User: The target is the DNA-binding protein YbaB from Saccharopolyspora: MSKQSSERIAEELAQAQDRYKRAVQQAEELREKQVVVDLESDLGQLVLTAYGELVAVRLNTEELRYANGRSLAEAIKRALEQGEEQARQLREPEEPKGWI

The starting nanobody, numbered sequentially, is: QVQLVESGGGVVQPGRSLRLSCAASGFTLSVAIMGWYRQAPGKQRELVASIITFDDNTNYADSVKGRFTISRDNSKNTMYLQMNSLKPEDTAVYYCARSKYAVIGSSEGYLYWGQGTQVTVSS

The predicted pose of the binder on its target:
């Protein structure tokens, strides 16, 4: 191998290692983030990871006496959808304002 | 139905303290996402402090860290902002607010708001 080819390979390796280190750091930071979302009708909260995984369901026991199972299930479904959207935004680079 | 009523504002000298209260009704504070915002003349509202009351997870703007403390009393359904070492740049109308979700250092602005309480710090 020529000296120039060896230097180019070394530079490409260093760049790849730097990209890998940045990706690992970003993934670690995301693992520590959580999204907390209110349920409709004051029924409670959901806690999700930055990857949209459900971590906890927190219920407002005072309000539960006025809810039925269908209403609670729908509230949970809608809050999951909202929480998953917020988690997706955390994983994606911020886009310029003004996009629809 | 949801109501947030702020109180405790006033005029104070620099270096003094104030405690703001936010009396909440129409929901249970113990399972809520709450915050304090402020708006100085000619500026947009900015987040000062937030709390997820279920586990007392708190967050603060850099400009108030170490000086302000957010807290709550579930039995009174009331949130507080203890403001110590007040500076002229803390002069603003302070609002309490309820959020639908929390992400690090941010709250969406479609939430319920109080009427605001004026805090003025002047020599």
């Amino acid at each position: 191998m020529s000296k120039q080819s060896s230097e180019r390979i070394a530079e490409e390796l260093a760049q790849a290692q730097d990209r890998y280190k940045r990706a690992v750091q970003q993934a670690e930071e995301l693992r520590e983030k959580q999204v907390v979302v209110d349920l409709e009708s004051d029924l409670g909260q959901l806690v999700l990871t930055a990857y949209g995984e459900l971590v906890a369901v927190r219920l407002n026991t005072e309000e539960l006496r006025y809810a039925n199972g269908r209403s609670l299930a729908e509230a949970i479904k809608r809050a999951l959808e909202q929480g998953e959207e917020q988690a997706r935004q955390l994983r994606e680079p911020e886009e310029p304002k003004g996009w629809i | 139905q949801v109501q947030l009523v702020e109180s405790g504002g006033g005029v104070v000298q620099p270096g003094r303290s104030l405690r703001l209260s936010c009396a909440a009704s129409g929901f249970t504070l113990s399972v809520a996402i709450m915050g304090w915002y402020r708006q100085a003349p000619g500026k947009q509202r900015e987040l000062v402090a937030s709390i997820i009351t279920f586990d007392d997870n708190t967050n603060y703007a850099d400009s108030v860290k170490g000086r302000f403390t957010i807290s709550r009393d579930n039995s009174k359904n009331t949130m507080y902002l203890q403001m110590n070492s007040l500076k002229p740049e803390d002069t603003a109308v302070y609002y309490c607010a309820r959020s639908k979700y929390a992400v690090i250092g941010s709250s969406e602005g479609y939430l319920y708001w109080g009427q605001g309480t004026q805090v003025t710090v002047s020599s």

Advisor: All structures and binding effects here are computed predictions, not measurements.

User: Would G26→R with F54→D tighten or loosen the binder's grip?

Advisor: Loosen it, by prediction. These edits add charges to binder loops CDR1 and CDR2, but neither design docks reliably, so contacts cannot explain the loss. The starting design remains the parent.

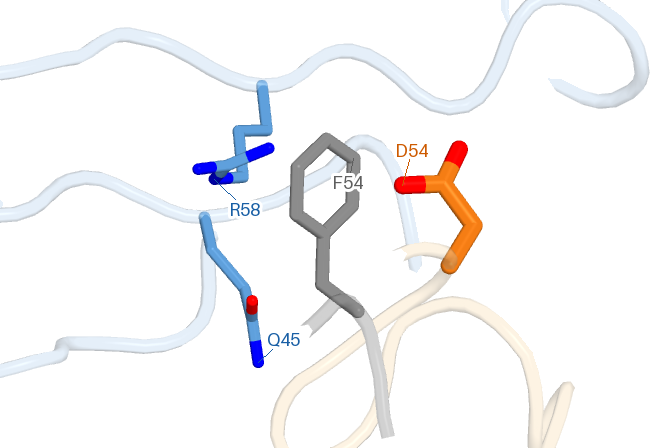
F54→D near target Q45 and R58, with the old side chain gray, the new one orange and target residues blue. Each close-up shows one of several predicted models, with close polar atoms joined by dashes; the text counts only contacts that most of the models share.

User: How would F27→K, F54→D, S99→Y and A102→I change engagement with the target?

Advisor: They weaken predicted engagement. Charges replace aromatic rings and CDR3 gains bulk, with no dependable binding mode to interpret.

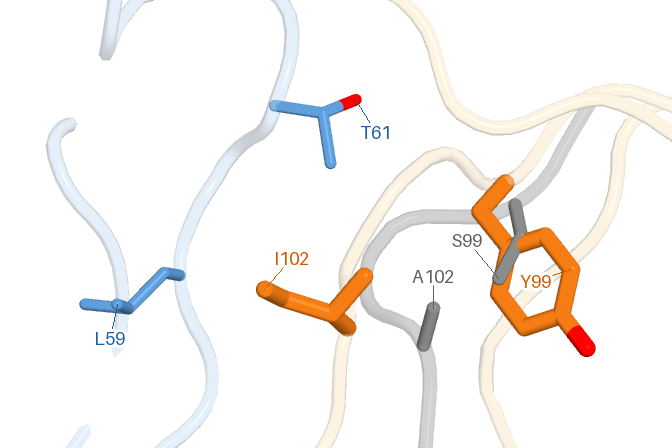
A102→I and S99→Y near target L59 and T61, with the parent overlaid on the variant's pose.

User: Does the F27→Y, I33→E variant enhance binding?

Advisor: No, it reduces predicted binding. CDR1 becomes more polar, but the binder's placement stays uncertain, as does the cause.

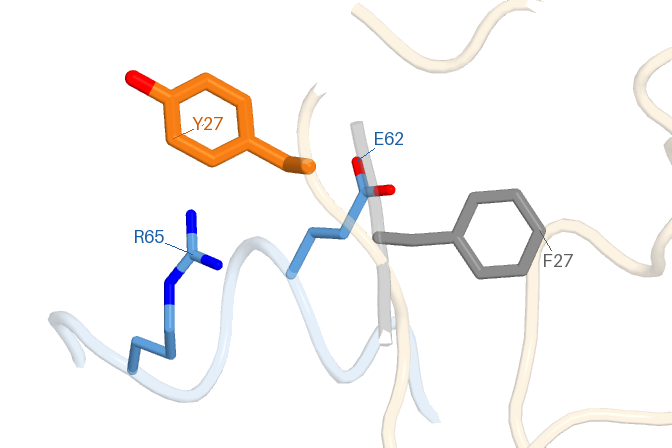
F27→Y near target E62 and R65, with the parent overlaid on the variant's pose.

User: Would L29→V, S99→A, K100→R and Y101→E tighten or loosen the grip?

Advisor: Loosen it, in the model. CDR3 trades an aromatic ring for an acid, but without a settled interface no single edit can be blamed.

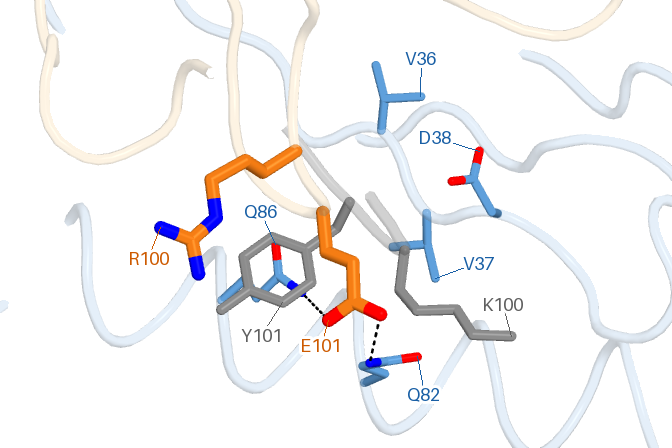
Y101→E and K100→R near target V36, V37, D38 and Q86.

User: How would V31→I with V103→I change engagement?

Advisor: They strengthen predicted engagement, and this variant becomes the parent. A defined pose emerges: I31 in CDR1 rests against target G44, Q45, R58 and N60, while I103 in CDR3 meets target K33, V35 and L90. The longer hydrophobic side chains may fill space that valine cannot, though their contributions are not separated.

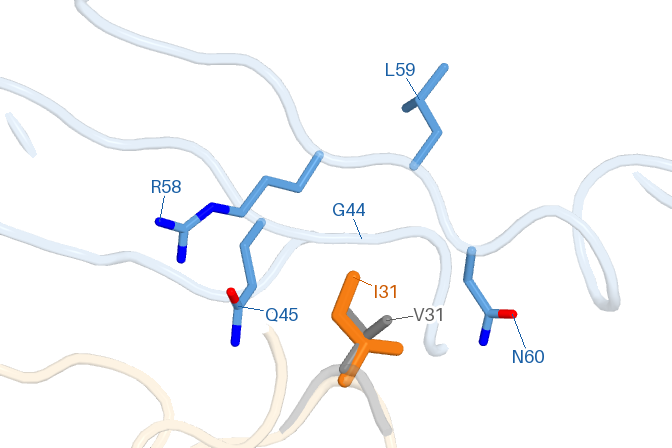
V31→I among target G44, Q45, R58 and N60.

User: Does the D55→N, G109→D variant enhance binding?

Advisor: No, predicted binding falls sharply and the pose becomes uncertain. The parent's D55 in CDR2 forms a salt bridge with target R58, while its G109 makes no lasting contact. Neutral asparagine cannot keep that charge pairing, a plausible cause.

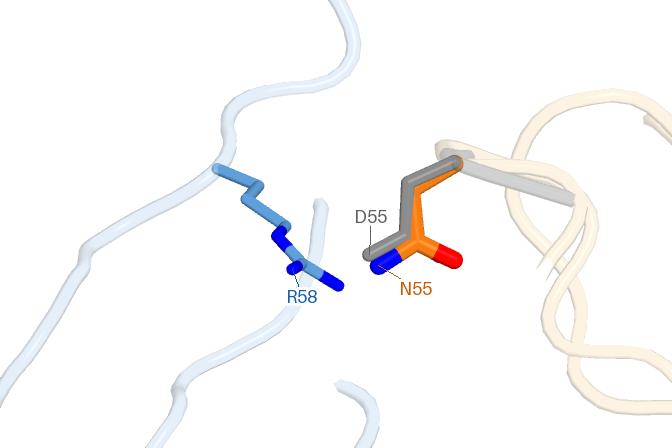
D55→N near target R58, overlaid on the parent's pose.

User: Would I31→L with Y110→T tighten or loosen the grip?

Advisor: Neither, likely: predicted binding is about the same, so the parent stays. L31 touches the same target residues as I31, suggesting that either shape fits. Binder position 110 stays off the interface, and binder R98 gains a salt bridge with target D42 without net benefit.

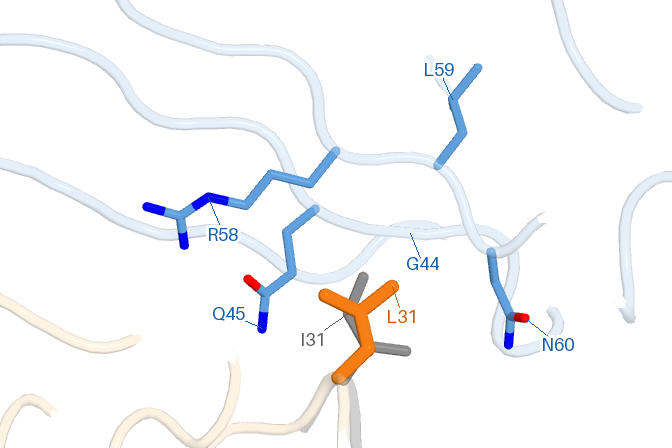
I31→L among target G44, Q45, R58 and N60.

User: How would S99→A with Y101→L change engagement?

Advisor: They strengthen modelled engagement, and both carry forward. In CDR3, Y101 lies against target V37 and Q86; L101 also reaches target V35, and binder I103 gains contact with Q86. Leucine may suit this valine-rich strand better than a bulky ring. Binder position 99 only grazes target D38 either way.

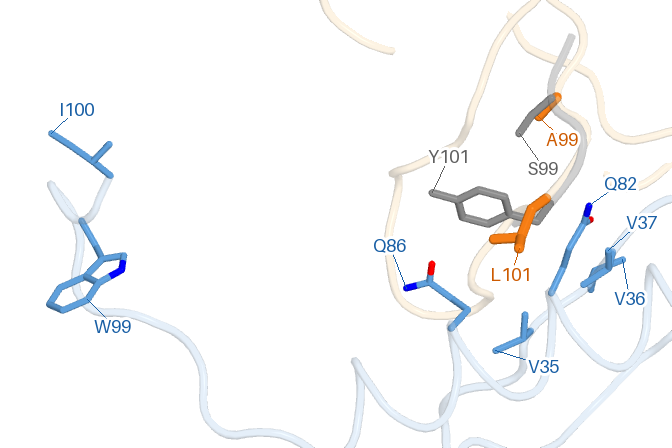
Y101→L and S99→A near target V35, V36, V37 and Q86.

User: Does the T28→R, I31→Y variant enhance binding?

Advisor: No, it greatly reduces predicted binding. T28's hydrogen bonds to target D42 and N60 give way to R28 salt bridges with target E62 and E63. Y31 keeps only N60 among I31's partners. The new charge pairs, including binder R98 with target D42, apparently cannot replace CDR1's close fit.

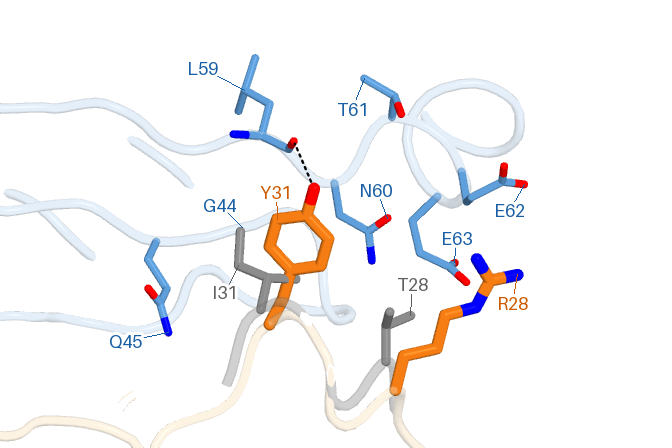
I31→Y and T28→R near target Q45, N60, E62 and E63.

User: Would F27→Y with K100→L tighten or loosen the grip?

Advisor: Loosen it greatly, by prediction. Y27 presses against target D42, which F27 only brushes, and L100 keeps the backbone hydrogen bond to target D38, but binder I31 loses target R58. Removing a positive charge beside acidic D38 may contribute, as may a shift in CDR1.

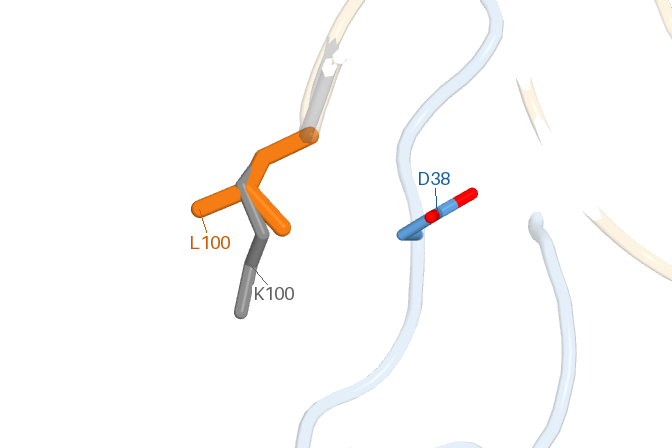
K100→L beside target D38.

User: How would F27→Y, T28→Y, I31→Q and A32→L change engagement?

Advisor: They severely weaken predicted engagement, leaving no reliable pose. The parent's F27 and A32 only skim the target, but its T28 hydrogen-bonds to target D42 and N60, and its I31 nestles alongside. Added bulk and a polar residue at 31 probably disrupt that fit.

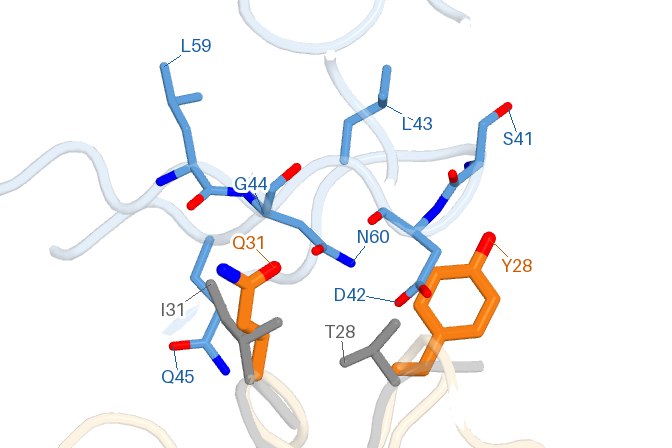
I31→Q and T28→Y near target D42, Q45 and N60, overlaid on the parent's pose.

User: Does the L29→V, K100→R, S106→G, L111→D variant enhance binding?

Advisor: Yes, it enhances predicted binding and becomes the parent. R100 keeps lysine's backbone bond to target D38 and also leans against that residue, perhaps because its broad, positive side chain suits an acidic neighbor. The other positions make no stable target contact before or after, but could contribute indirectly.

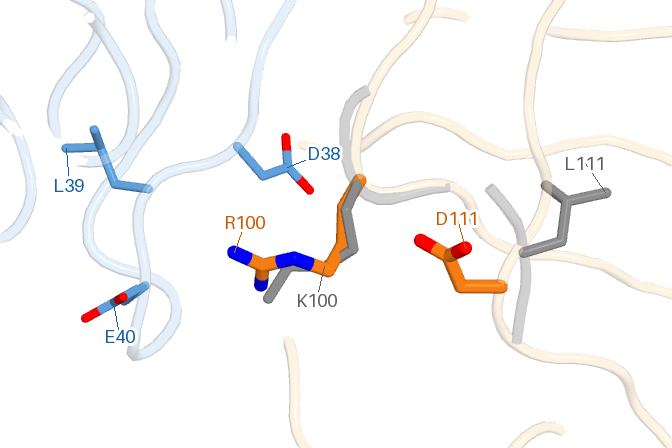
K100→R and L111→D with target D38, L39 and E40.

User: Would E108→T tighten or loosen the grip?

Advisor: Tighten it, in the model, so the edit is kept. Neither residue at this CDR3 position consistently touches the target, so contacts do not explain the gain.

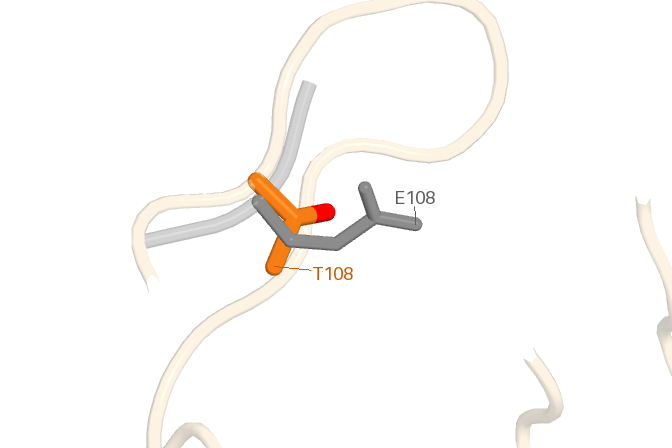
E108→T, with no target residue near enough to draw.

User: How would F27→K with R100→N change engagement?

Advisor: They weaken computed engagement drastically, and docking becomes uncertain. The parent's F27 grazes target D42, and its R100 bonds to target D38's backbone. Asparagine could make that bond too, so the lost arginine side chain or aromatic ring may be responsible.

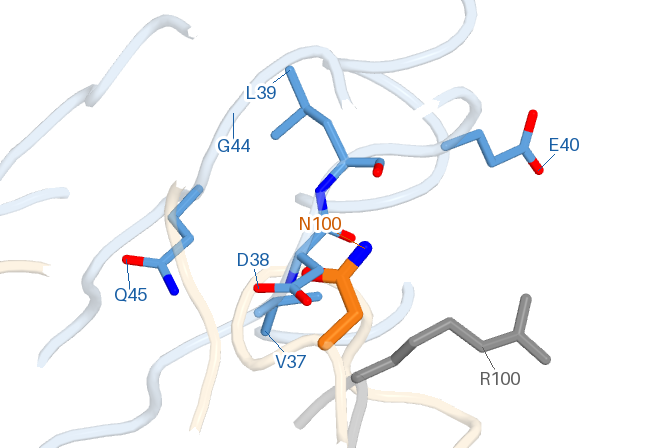
R100→N near target D38 and E40, overlaid on the parent's pose.

User: Does the I33→F, R100→D, L101→P, I104→L variant enhance binding?

Advisor: No, predicted binding drops steeply, with no clear pose. The parent's I33 touches target V36, while its R100, L101 and I104 run along the target strand from D38 to Q34. Proline could distort this pairing, and aspartate could repel D38.

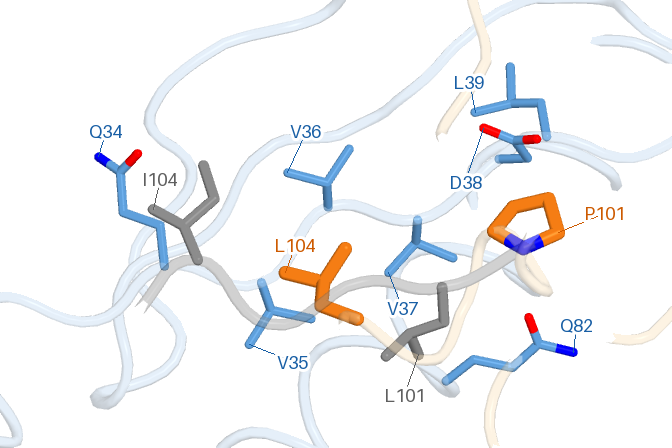
L101→P and I104→L along target Q34 to L39, overlaid on the parent's pose.

User: Would I33→Y with F54→E tighten or loosen the grip?

Advisor: It is expected to loosen greatly. I33 sits against target V36, whereas Y33 merely brushes target Q45. F54 lies against target R58, which E54 hardly reaches despite its opposite charge. Binder I31 stops packing against Q45 and R58. Its new backbone hydrogen bond to Q45, and binder I103's contact with target K33, apparently cannot compensate.

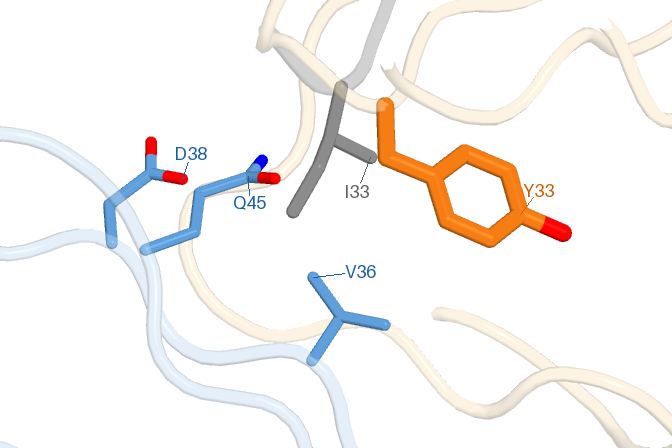
I33→Y near target V36, D38 and Q45.

User: How would I31→E, R100→V, L101→V and I103→L change engagement?

Advisor: They weaken predicted engagement severely, and the pose is no longer defined. I31's snug site receives a charge, target D38 loses its neighboring arginine, and the side chains covering target V35, V37, Q86 and L90 change shape. Any of these could hurt.

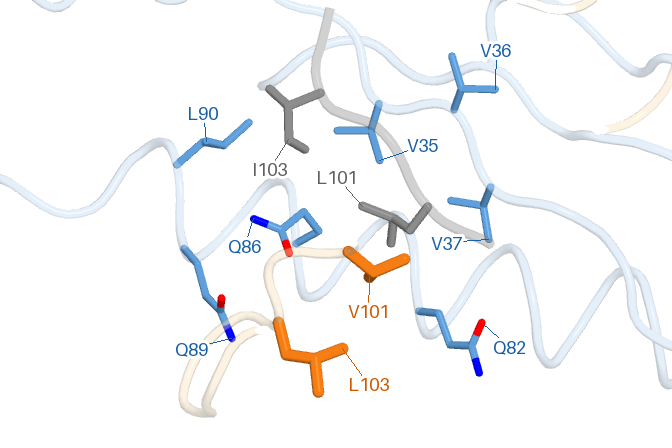
L101→V and I103→L near target V35, V37, Q86 and L90, overlaid on the parent's pose.

User: Does the A32→N, R100→L variant enhance binding?

Advisor: No, modelled binding is far weaker, with no settled placement. The parent's A32 lightly touches target Q45, and its R100 pairs with target D38. Asparagine may crowd the first site, while leucine removes a possibly useful charge from the second.

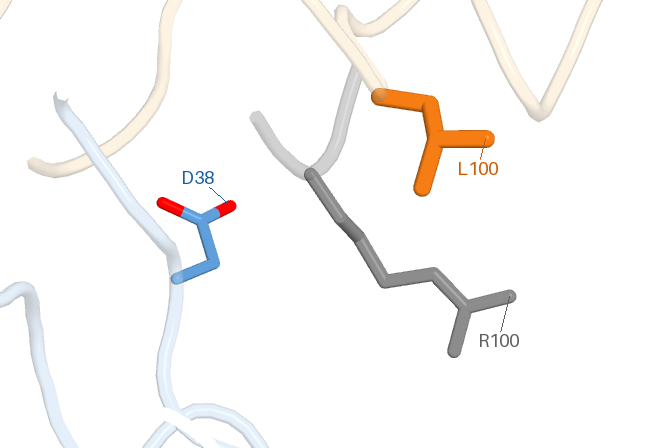
R100→L beside target D38, overlaid on the parent's pose.

User: Which design is best overall?

Advisor: The one carrying L29→V, V31→I, S99→A, K100→R, Y101→L, V103→I, S106→G, E108→T and L111→D. It has a confidently modelled interface and is predicted to bind far better than the start: QVQLVESGGGVVQPGRSLRLSCAASGFTVSIAIMGWYRQAPGKQRELVASIITFDDNTNYADSVKGRFTISRDNSKNTMYLQMNSLKPEDTAVYYCARARLAIIGGSTGYDYWGQGTQVTVSS

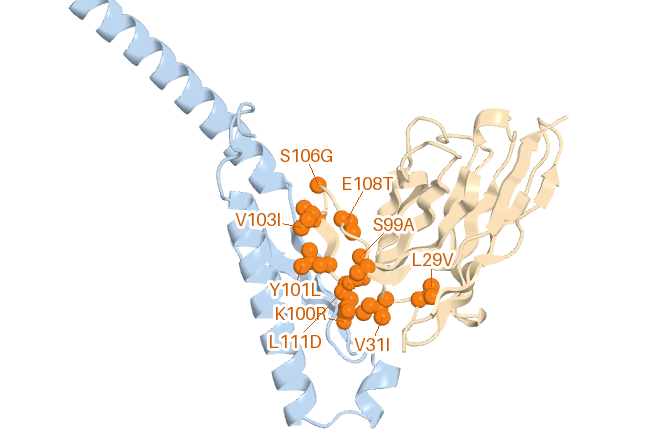
The final complex, with the target pale blue, the binder pale orange and side chains that differ from the start as orange spheres.

User: What does this target want from a binder?

Advisor: The predictions favor a CDR3 that pairs with the target strand, backbone to backbone, from binder R100, A102 and I104 to target D38, V36 and Q34. Aliphatic side chains surround this pairing: binder L101 and I103 cover target V35, V37, Q86 and L90, while binder I33, I52 and I104 meet target V36.

In CDR1, they favor hydrogen-bonding T28 and isoleucine or leucine at 31. Aromatic F54 and acidic D55 in CDR2 hold target R58. Target D38 forms a salt bridge with binder R98 and seems to prefer a positive residue at binder position 100.

The changes to avoid, all inferred from combined edits, are bulky replacements at binder positions 28, 31 and 33, polar residues at 31, acids at 54, proline at 101, and loss of the existing charge at 55 or 100.